Designing a minibinder for uroporphyrin-III C-methyltransferase

A tryptophan sits in a loop of uroporphyrin-III C-methyltransferase, flanked by a leucine, a proline and an arginine. This loop and a nearby helix form the site for a 73-residue minibinder, and the target chain shown may be just one domain of the enzyme. Every structure and outcome here comes from computation, not experiment.

Target sequence: MFKLKRIYEEPEEEDGYRVLVDRLWPRGVSKERANLDGWIKDIAPSNELRKWYNHELDKWPEFKTRYLNELNEKKDLLKQLKTMAKSHEKVTLLYSAKDEDHNNAVVLGELLNQPTKTVKTSISRIHGS

Starting binder: GEEFDPGYIPEQYQELLREFVAERRAAGEPLTRRAFAEYIRILFGGSPEELRRIVEHTLDMMPEYKAEFPADQ

The tryptophan is target W25, with L24, R27 and G28 in the same loop. The target helix supplies N47, R50 and K51, followed by N54 and H55. Substitutions are always in the binder, and each design is compared with the reference, the best design so far.

Design 1 makes I9M and Y39D. Binder I9, in a loop, rests against target W25, while Y39, in helix 2, leans on and hydrogen-bonds to target K51. Following these substitutions, the binder is predicted to bind more strongly, and it becomes the reference. M9 reaches target W39 as well as W25, and D39 forms a salt bridge with K51. Binder E19 gains a hydrogen bond to target N47, though some contacts with target R27 and H55 go. A flexible methionine plausibly suits the tryptophans, and an acid the lysine, but their shares cannot be separated.

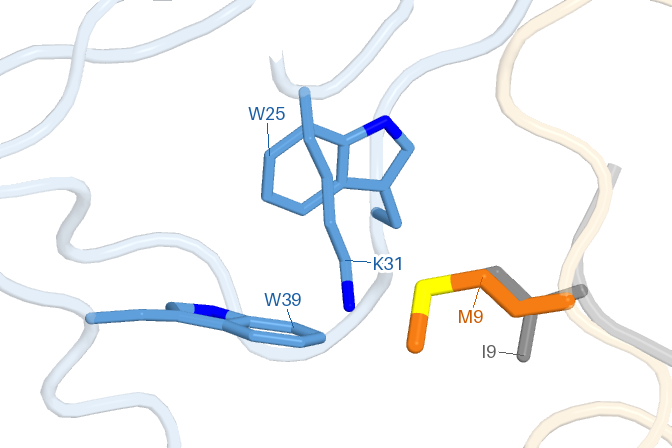
I9M near target W25, K31 and W39, with the old side chain gray, the new one orange and target residues blue. Dashes in these pictures mark polar contacts in a single prediction; a bond that most other predictions lack is treated as absent in the text.

Design 2 tries M9P and D39Y, replacing the methionine against the target tryptophans and the acid paired with target K51. The predicted verdict is that the pair destabilizes binding. P9 still touches both tryptophans, but Y39 meets K51 without a salt bridge, and binder D5 loses its hydrogen bond to the backbone of target G28. The missing charge or a stiffened loop could be responsible.

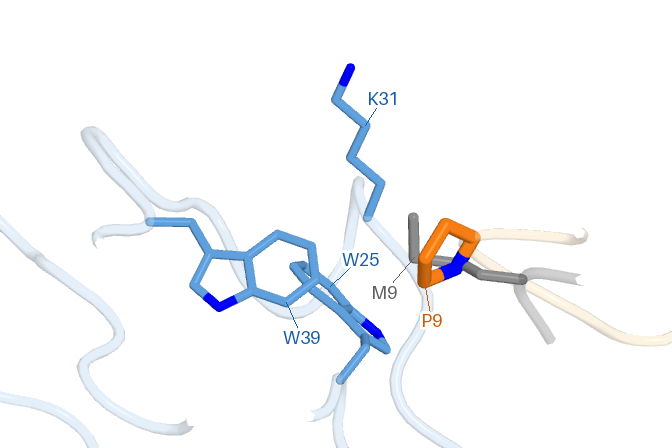
M9P beside target W25, K31 and W39.

Design 3 combines Q12M and L43N. Binder Q12, in helix 1, lies against target L24 and W25 and hydrogen-bonds to the W25 backbone. L43, in helix 2, fits against target L24, N47 and K51. Should the binder carry both substitutions, its predicted affinity falls sharply. No reliable bound arrangement emerges. Methionine cannot replace glutamine's side-chain hydrogen bond, and asparagine offers less nonpolar surface than leucine, so either may contribute.

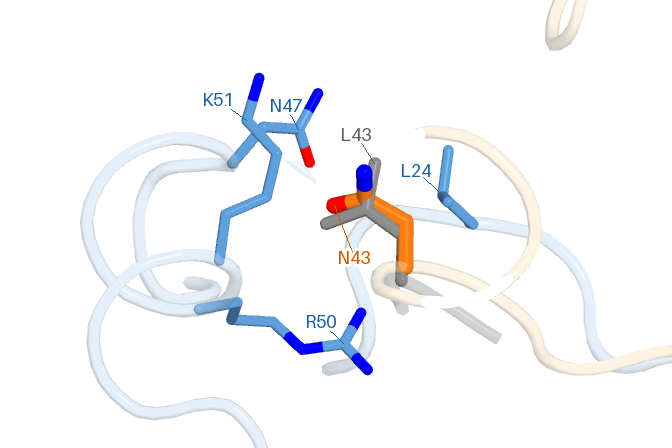
L43N overlaid on the earlier design's pose, with target L24, N47, R50 and K51.

Design 4 makes Q12R, E19D and E50Q. Besides the glutamine at target W25, this changes binder E19, hydrogen-bonded to target N47, and E50 in helix 3, salt-bridged to target R27. The computed verdict on binding is much worse, and the binder's placement is uncertain. Arginine is longer than glutamine, aspartate has less reach than glutamate, and Q50 lacks a charge, so several polar contacts may be disturbed together.

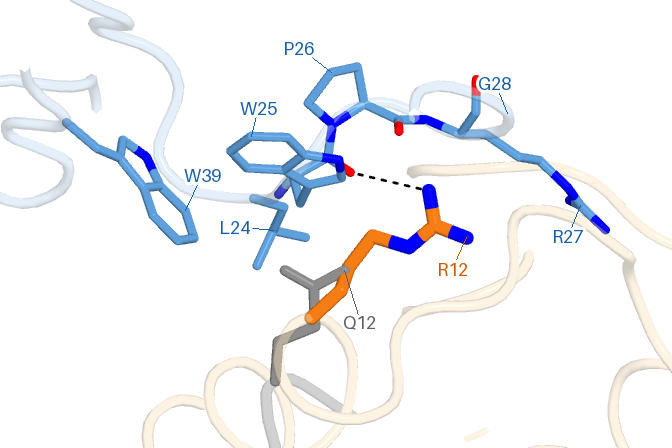
Q12R with the target loop from L24 to G28 and target W39.

Design 5 brings F36L, I40L and F44L to helix 2. Binder F36 and I40 have no lasting contact with the target, while F44 lies against target L24 and R27. The trio is expected to improve binding, and this becomes the reference. L44 keeps those neighbors, the backbones of L44 and G45 hydrogen-bond to R27, and binder I54 touches R27 again. L36 and L40 stay off the interface. The leucines may let the helix settle closer to the arginine. Notice that the gain comes despite D39 losing contact with target K51.

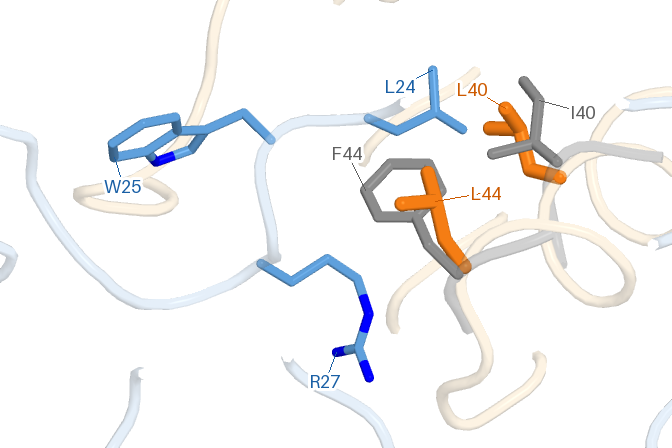
F44L and I40L with target L24, W25 and R27.

Design 6 tests M9L, L44Y and I54L. Binder M9 here touches target W25, K31 and W39, L44 meets target L24 and R27, and I54 also rests on R27. Versus the reference, this design is predicted to bind far worse, with no dependable pose. Tyrosine's size and hydroxyl may fit poorly at 44, but the other substitutions also reshape contact surfaces.

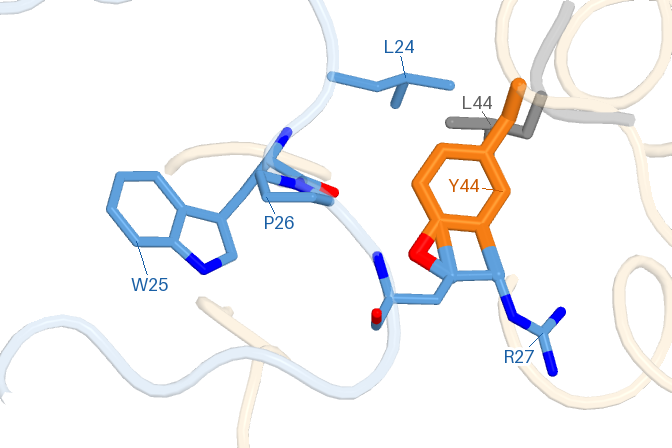
L44Y with target L24, W25, P26 and R27.

Design 7 introduces D5H and G46Q, both in loops. Binder D5 lies along target R27 and hydrogen-bonds to the G28 backbone, while G46 only grazes R27. Following these substitutions, modelled binding is much weaker. H5 and Q46 both touch R27, and binder P6 gains backbone hydrogen bonds with target G28 and V29. However, the bond from position 5 to G28 disappears, as do those from L44 and G45 to R27. Losing an acid beside the arginine, or a glycine that permits a tight turn, could explain the cost.

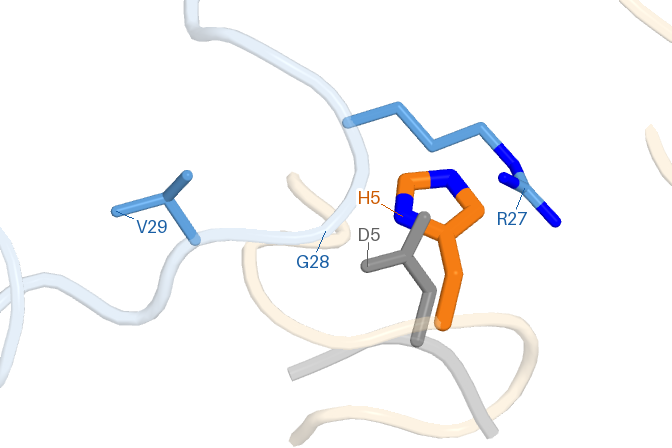
D5H with target R27, G28 and V29.

Design 8 pairs Q12L with L16M in helix 1, where both original residues touch target L24 and Q12 also bonds to the W25 backbone. The prediction classes this variant as strongly destabilizing for binding, and no convincing complex forms. Leucine cannot supply the glutamine's hydrogen bond, a plausible cause, though M16 may contribute.

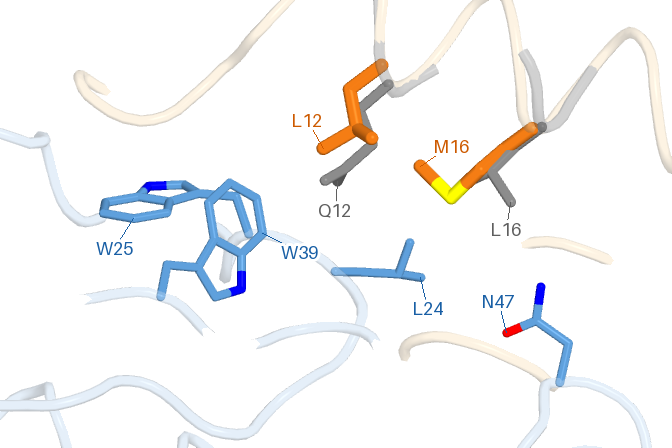
Q12L and L16M overlaid on the earlier design's pose, with target L24, W25, W39 and N47.

Design 9 makes P6L and L43M. Binder P6 rests on target G28, and L43 on target L24, N47 and K51. Should the binder carry this pair, its affinity is expected to drop steeply. L6 leaves the target, and M43 gives up L24 while picking up target R50. The hydrogen bonds from binder D5, L44 and G45 to the target loop vanish. Proline may hold its own loop in shape, and branched leucine may suit L24 better than methionine does.

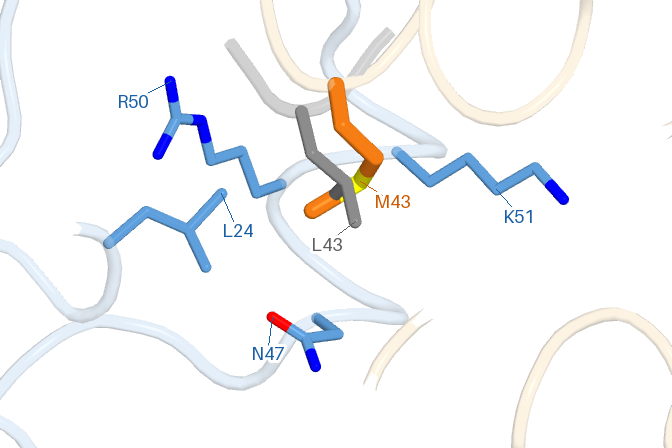
L43M with target L24, N47, R50 and K51.

Design 10 tries I42E and L43R. Binder I42 leans on target K51, its backbone bonded to target H55, and L43 spans target L24, N47 and K51. The predicted verdict on binding is far worse, and the binder finds no trustworthy position. Charges probably suit this nonpolar patch poorly, and R43 would sit near the target's positive R50 and K51.

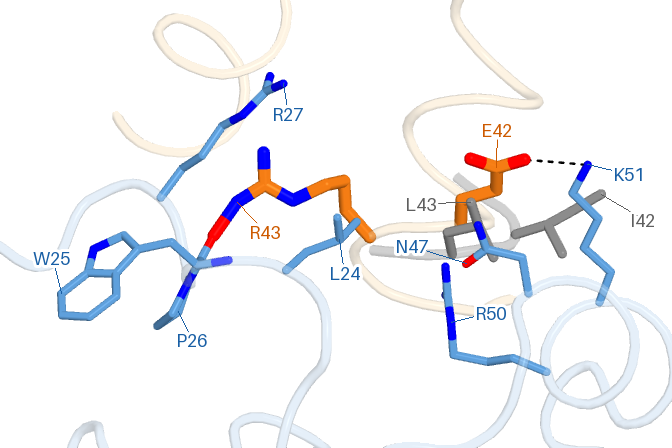
L43R and I42E with target residues including L24, R27, N47, R50 and K51.

Design 11 combines P6M and E50L, replacing the proline on target G28 and the acid paired with target R27. These substitutions are expected to weaken binding greatly. M6 makes no persistent contact, L50 merely brushes R27, and binder D5 again loses its bond to G28. Binder E15 gains a salt bridge to target K41, but E23 comes close to the like-charged target E48. The binder seems to shift when the proline and the acid both go.

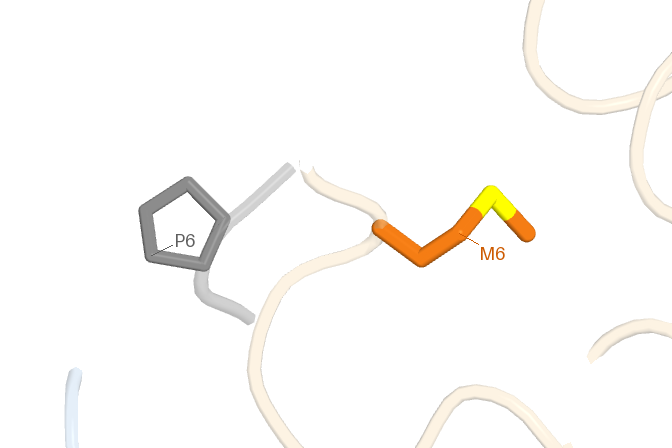
P6M, with the old binder overlaid on the new pose and no target residue near enough to draw.

Design 12 makes R41S and P70L. Binder R41, in helix 2, just skims target H55, and P70, near the chain's end, is off the interface. Versus the reference, this design is predicted to bind better, and it takes over that role. Neither new residue holds a target contact, yet binder D39 regains its salt bridge to target K51 and binder L51 meets target R27. Any effect is probably indirect, perhaps from removing a positive charge near a basic surface.

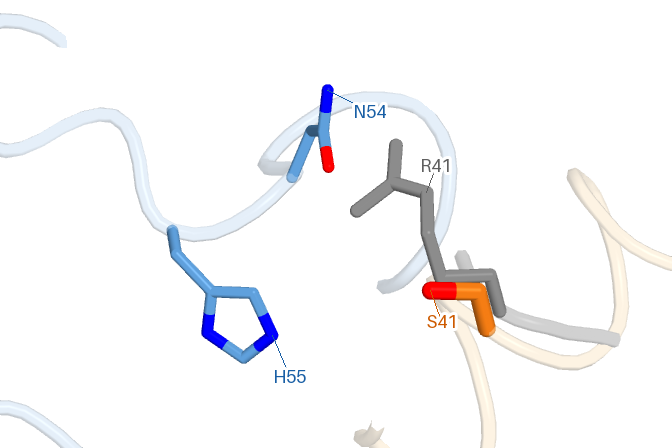
R41S with target N54 and H55.

Design 13 tests E56R in helix 3 and A67E in helix 4, where neither original residue engages the target. Following these substitutions, the binder is predicted to bind about as strongly as before, so the reference stands. The new side chains also stay clear of the target, which probably explains the tolerance.

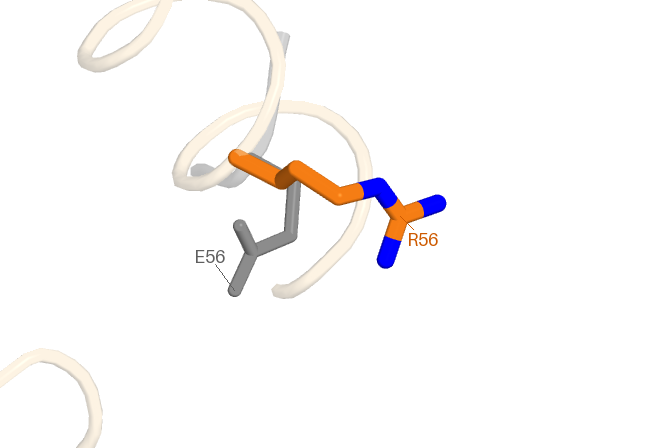
E56R, with no target residue near enough to draw.

Design 14 makes F4Y and L31I, at loop positions without sustained target contact. The computed verdict is that they destabilize binding. Both remain off the interface, but binder D39 loses its salt bridge to target K51 and binder I54 leaves target R27. The contacts do not reveal how the effect travels.

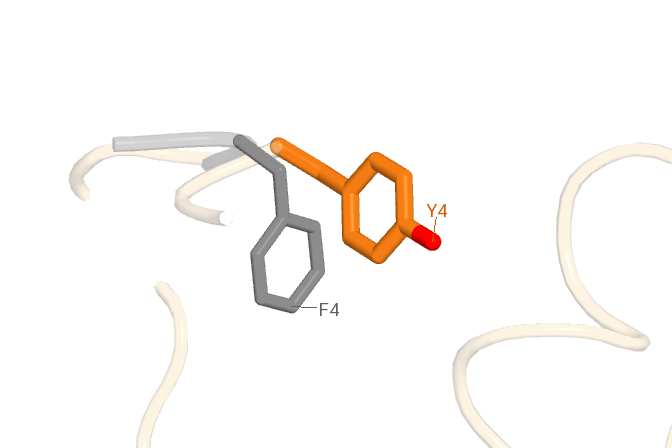
F4Y, with no target residue in drawing range.

Design 15 pairs F4Y with A37E in helix 2, again replacing residues that do not engage the target. Should the binder carry these, its predicted affinity holds roughly steady, and they are not kept. Neither new residue reaches the target. The bonds from binder L44 and G45 to target R27 lapse, so these appear dispensable here. The comparison also casts suspicion on L31I in design 14, without proving it.

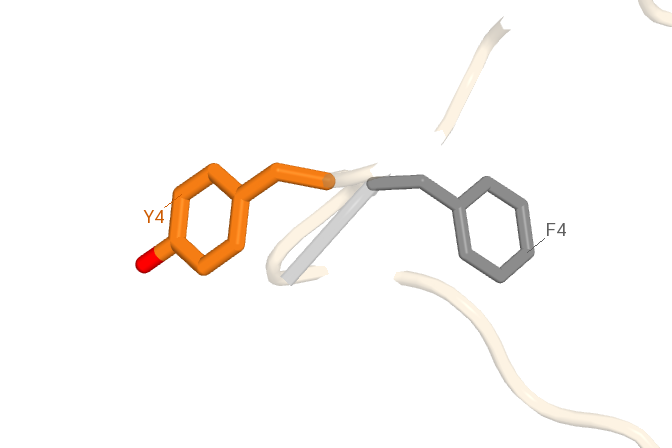
F4Y, with no target residue close enough to show.

Design 16 combines A37E with S41R, both at positions lacking regular target contact. The predicted verdict on binding is about steady, leaving the reference in place. E37 stays clear, R41 grazes target N54, and binder I42 regains its backbone bond to target H55. Restoring arginine has no evident cost alongside E37, which cautions against crediting R41S alone for design 12.

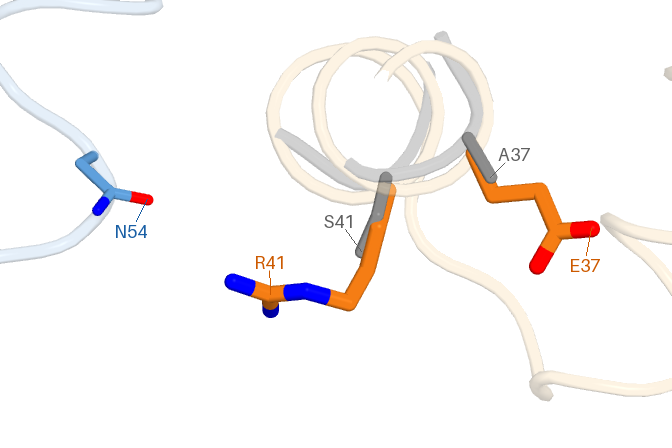
S41R and A37E with target N54.

Design 17 makes L16T and I42E. Binder L16 rests against target L24, and I42 against target K51 and N54. The pair is expected to weaken binding severely, and the complex cannot be placed with confidence. Both substitutions remove nonpolar surface. An acid near K51 sounds attractive, but position 42 may serve mainly to cover the lysine's hydrocarbon stem.

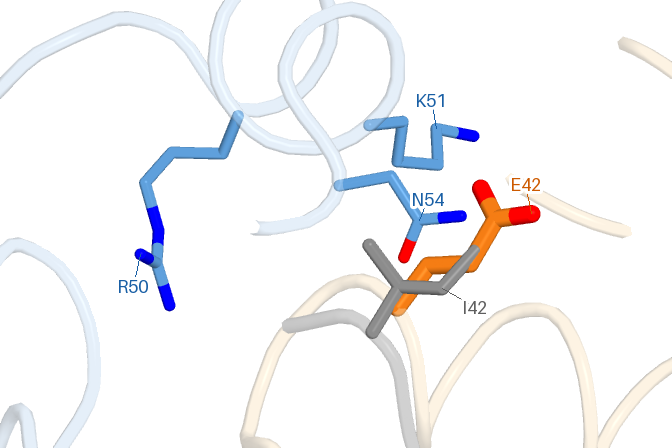
I42E overlaid on the earlier design's pose, with target R50, K51 and N54.

Design 18 tries Q12E with I42E, changing the glutamine bonded to target W25 and the isoleucine against target K51 and N54. Versus the reference, it is predicted to bind far worse, again without a credible pose. Glutamate matches glutamine's shape but adds a charge and cannot donate a hydrogen bond. Since I42E is also present, its own effect remains uncertain.

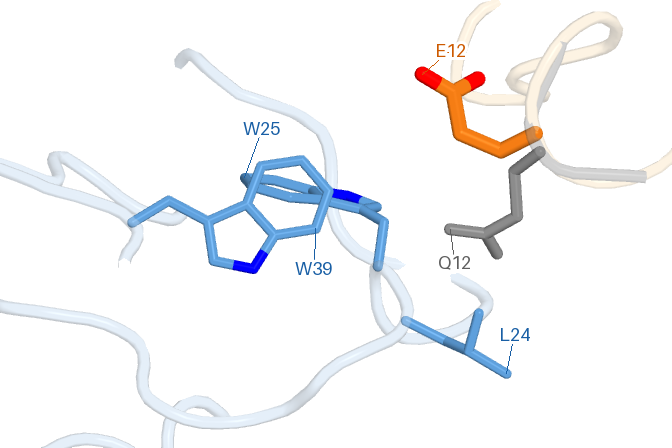
Q12E overlaid on the earlier design's pose, with target L24, W25 and W39.

Design 19 makes E23R and I42F. Binder E23, in helix 1, forms a salt bridge with target K51, and I42 touches K51 and target N54. Following these substitutions, predicted binding is weaker. F42 keeps both neighbors, while R23 puts a positive charge beside K51. Repulsion is the simplest explanation, although the larger ring could also matter.

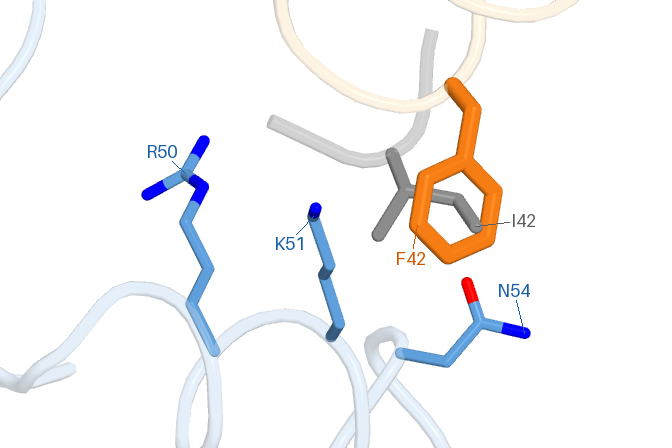
I42F with target R50, K51 and N54.

The best overall is design 12, carrying I9M, F36L, Y39D, I40L, R41S, F44L and P70L. It is predicted to bind far better than the starting binder, with a confidently modelled interface.

Final binder: GEEFDPGYMPEQYQELLREFVAERRAAGEPLTRRALAEDLSILLGGSPEELRRIVEHTLDMMPEYKAEFLADQ

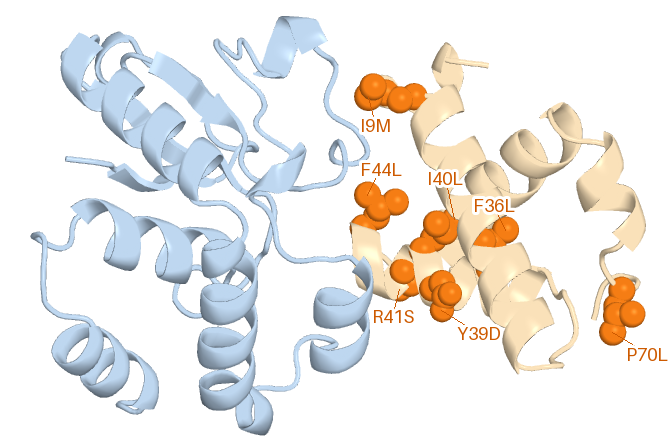
The whole final complex, with the target pale blue, the binder pale orange and side chains that differ from the start as orange spheres.

Because substitutions came in groups, the preferences at single positions are inferences. Around target L24 and W25, the predictions favor methionine at binder position 9, leucines at 16, 43 and 44, and glutamine at 12 to bond with the W25 backbone. Near target R27 and G28, they favor acids at 5 and 50, proline at 6, glycine at 46, and aliphatic residues at 51 and 54. Target K51 appears to want isoleucine at 42 along its stem and acids at 23 and, less consistently, 39.

The predictions argue against polar or charged residues at 16, 42 and 43, a positive charge facing K51, and replacing Q12 or P6. The pattern they favor is aliphatic side chains against the target's nonpolar surfaces, with acids placed to meet its arginine and lysine.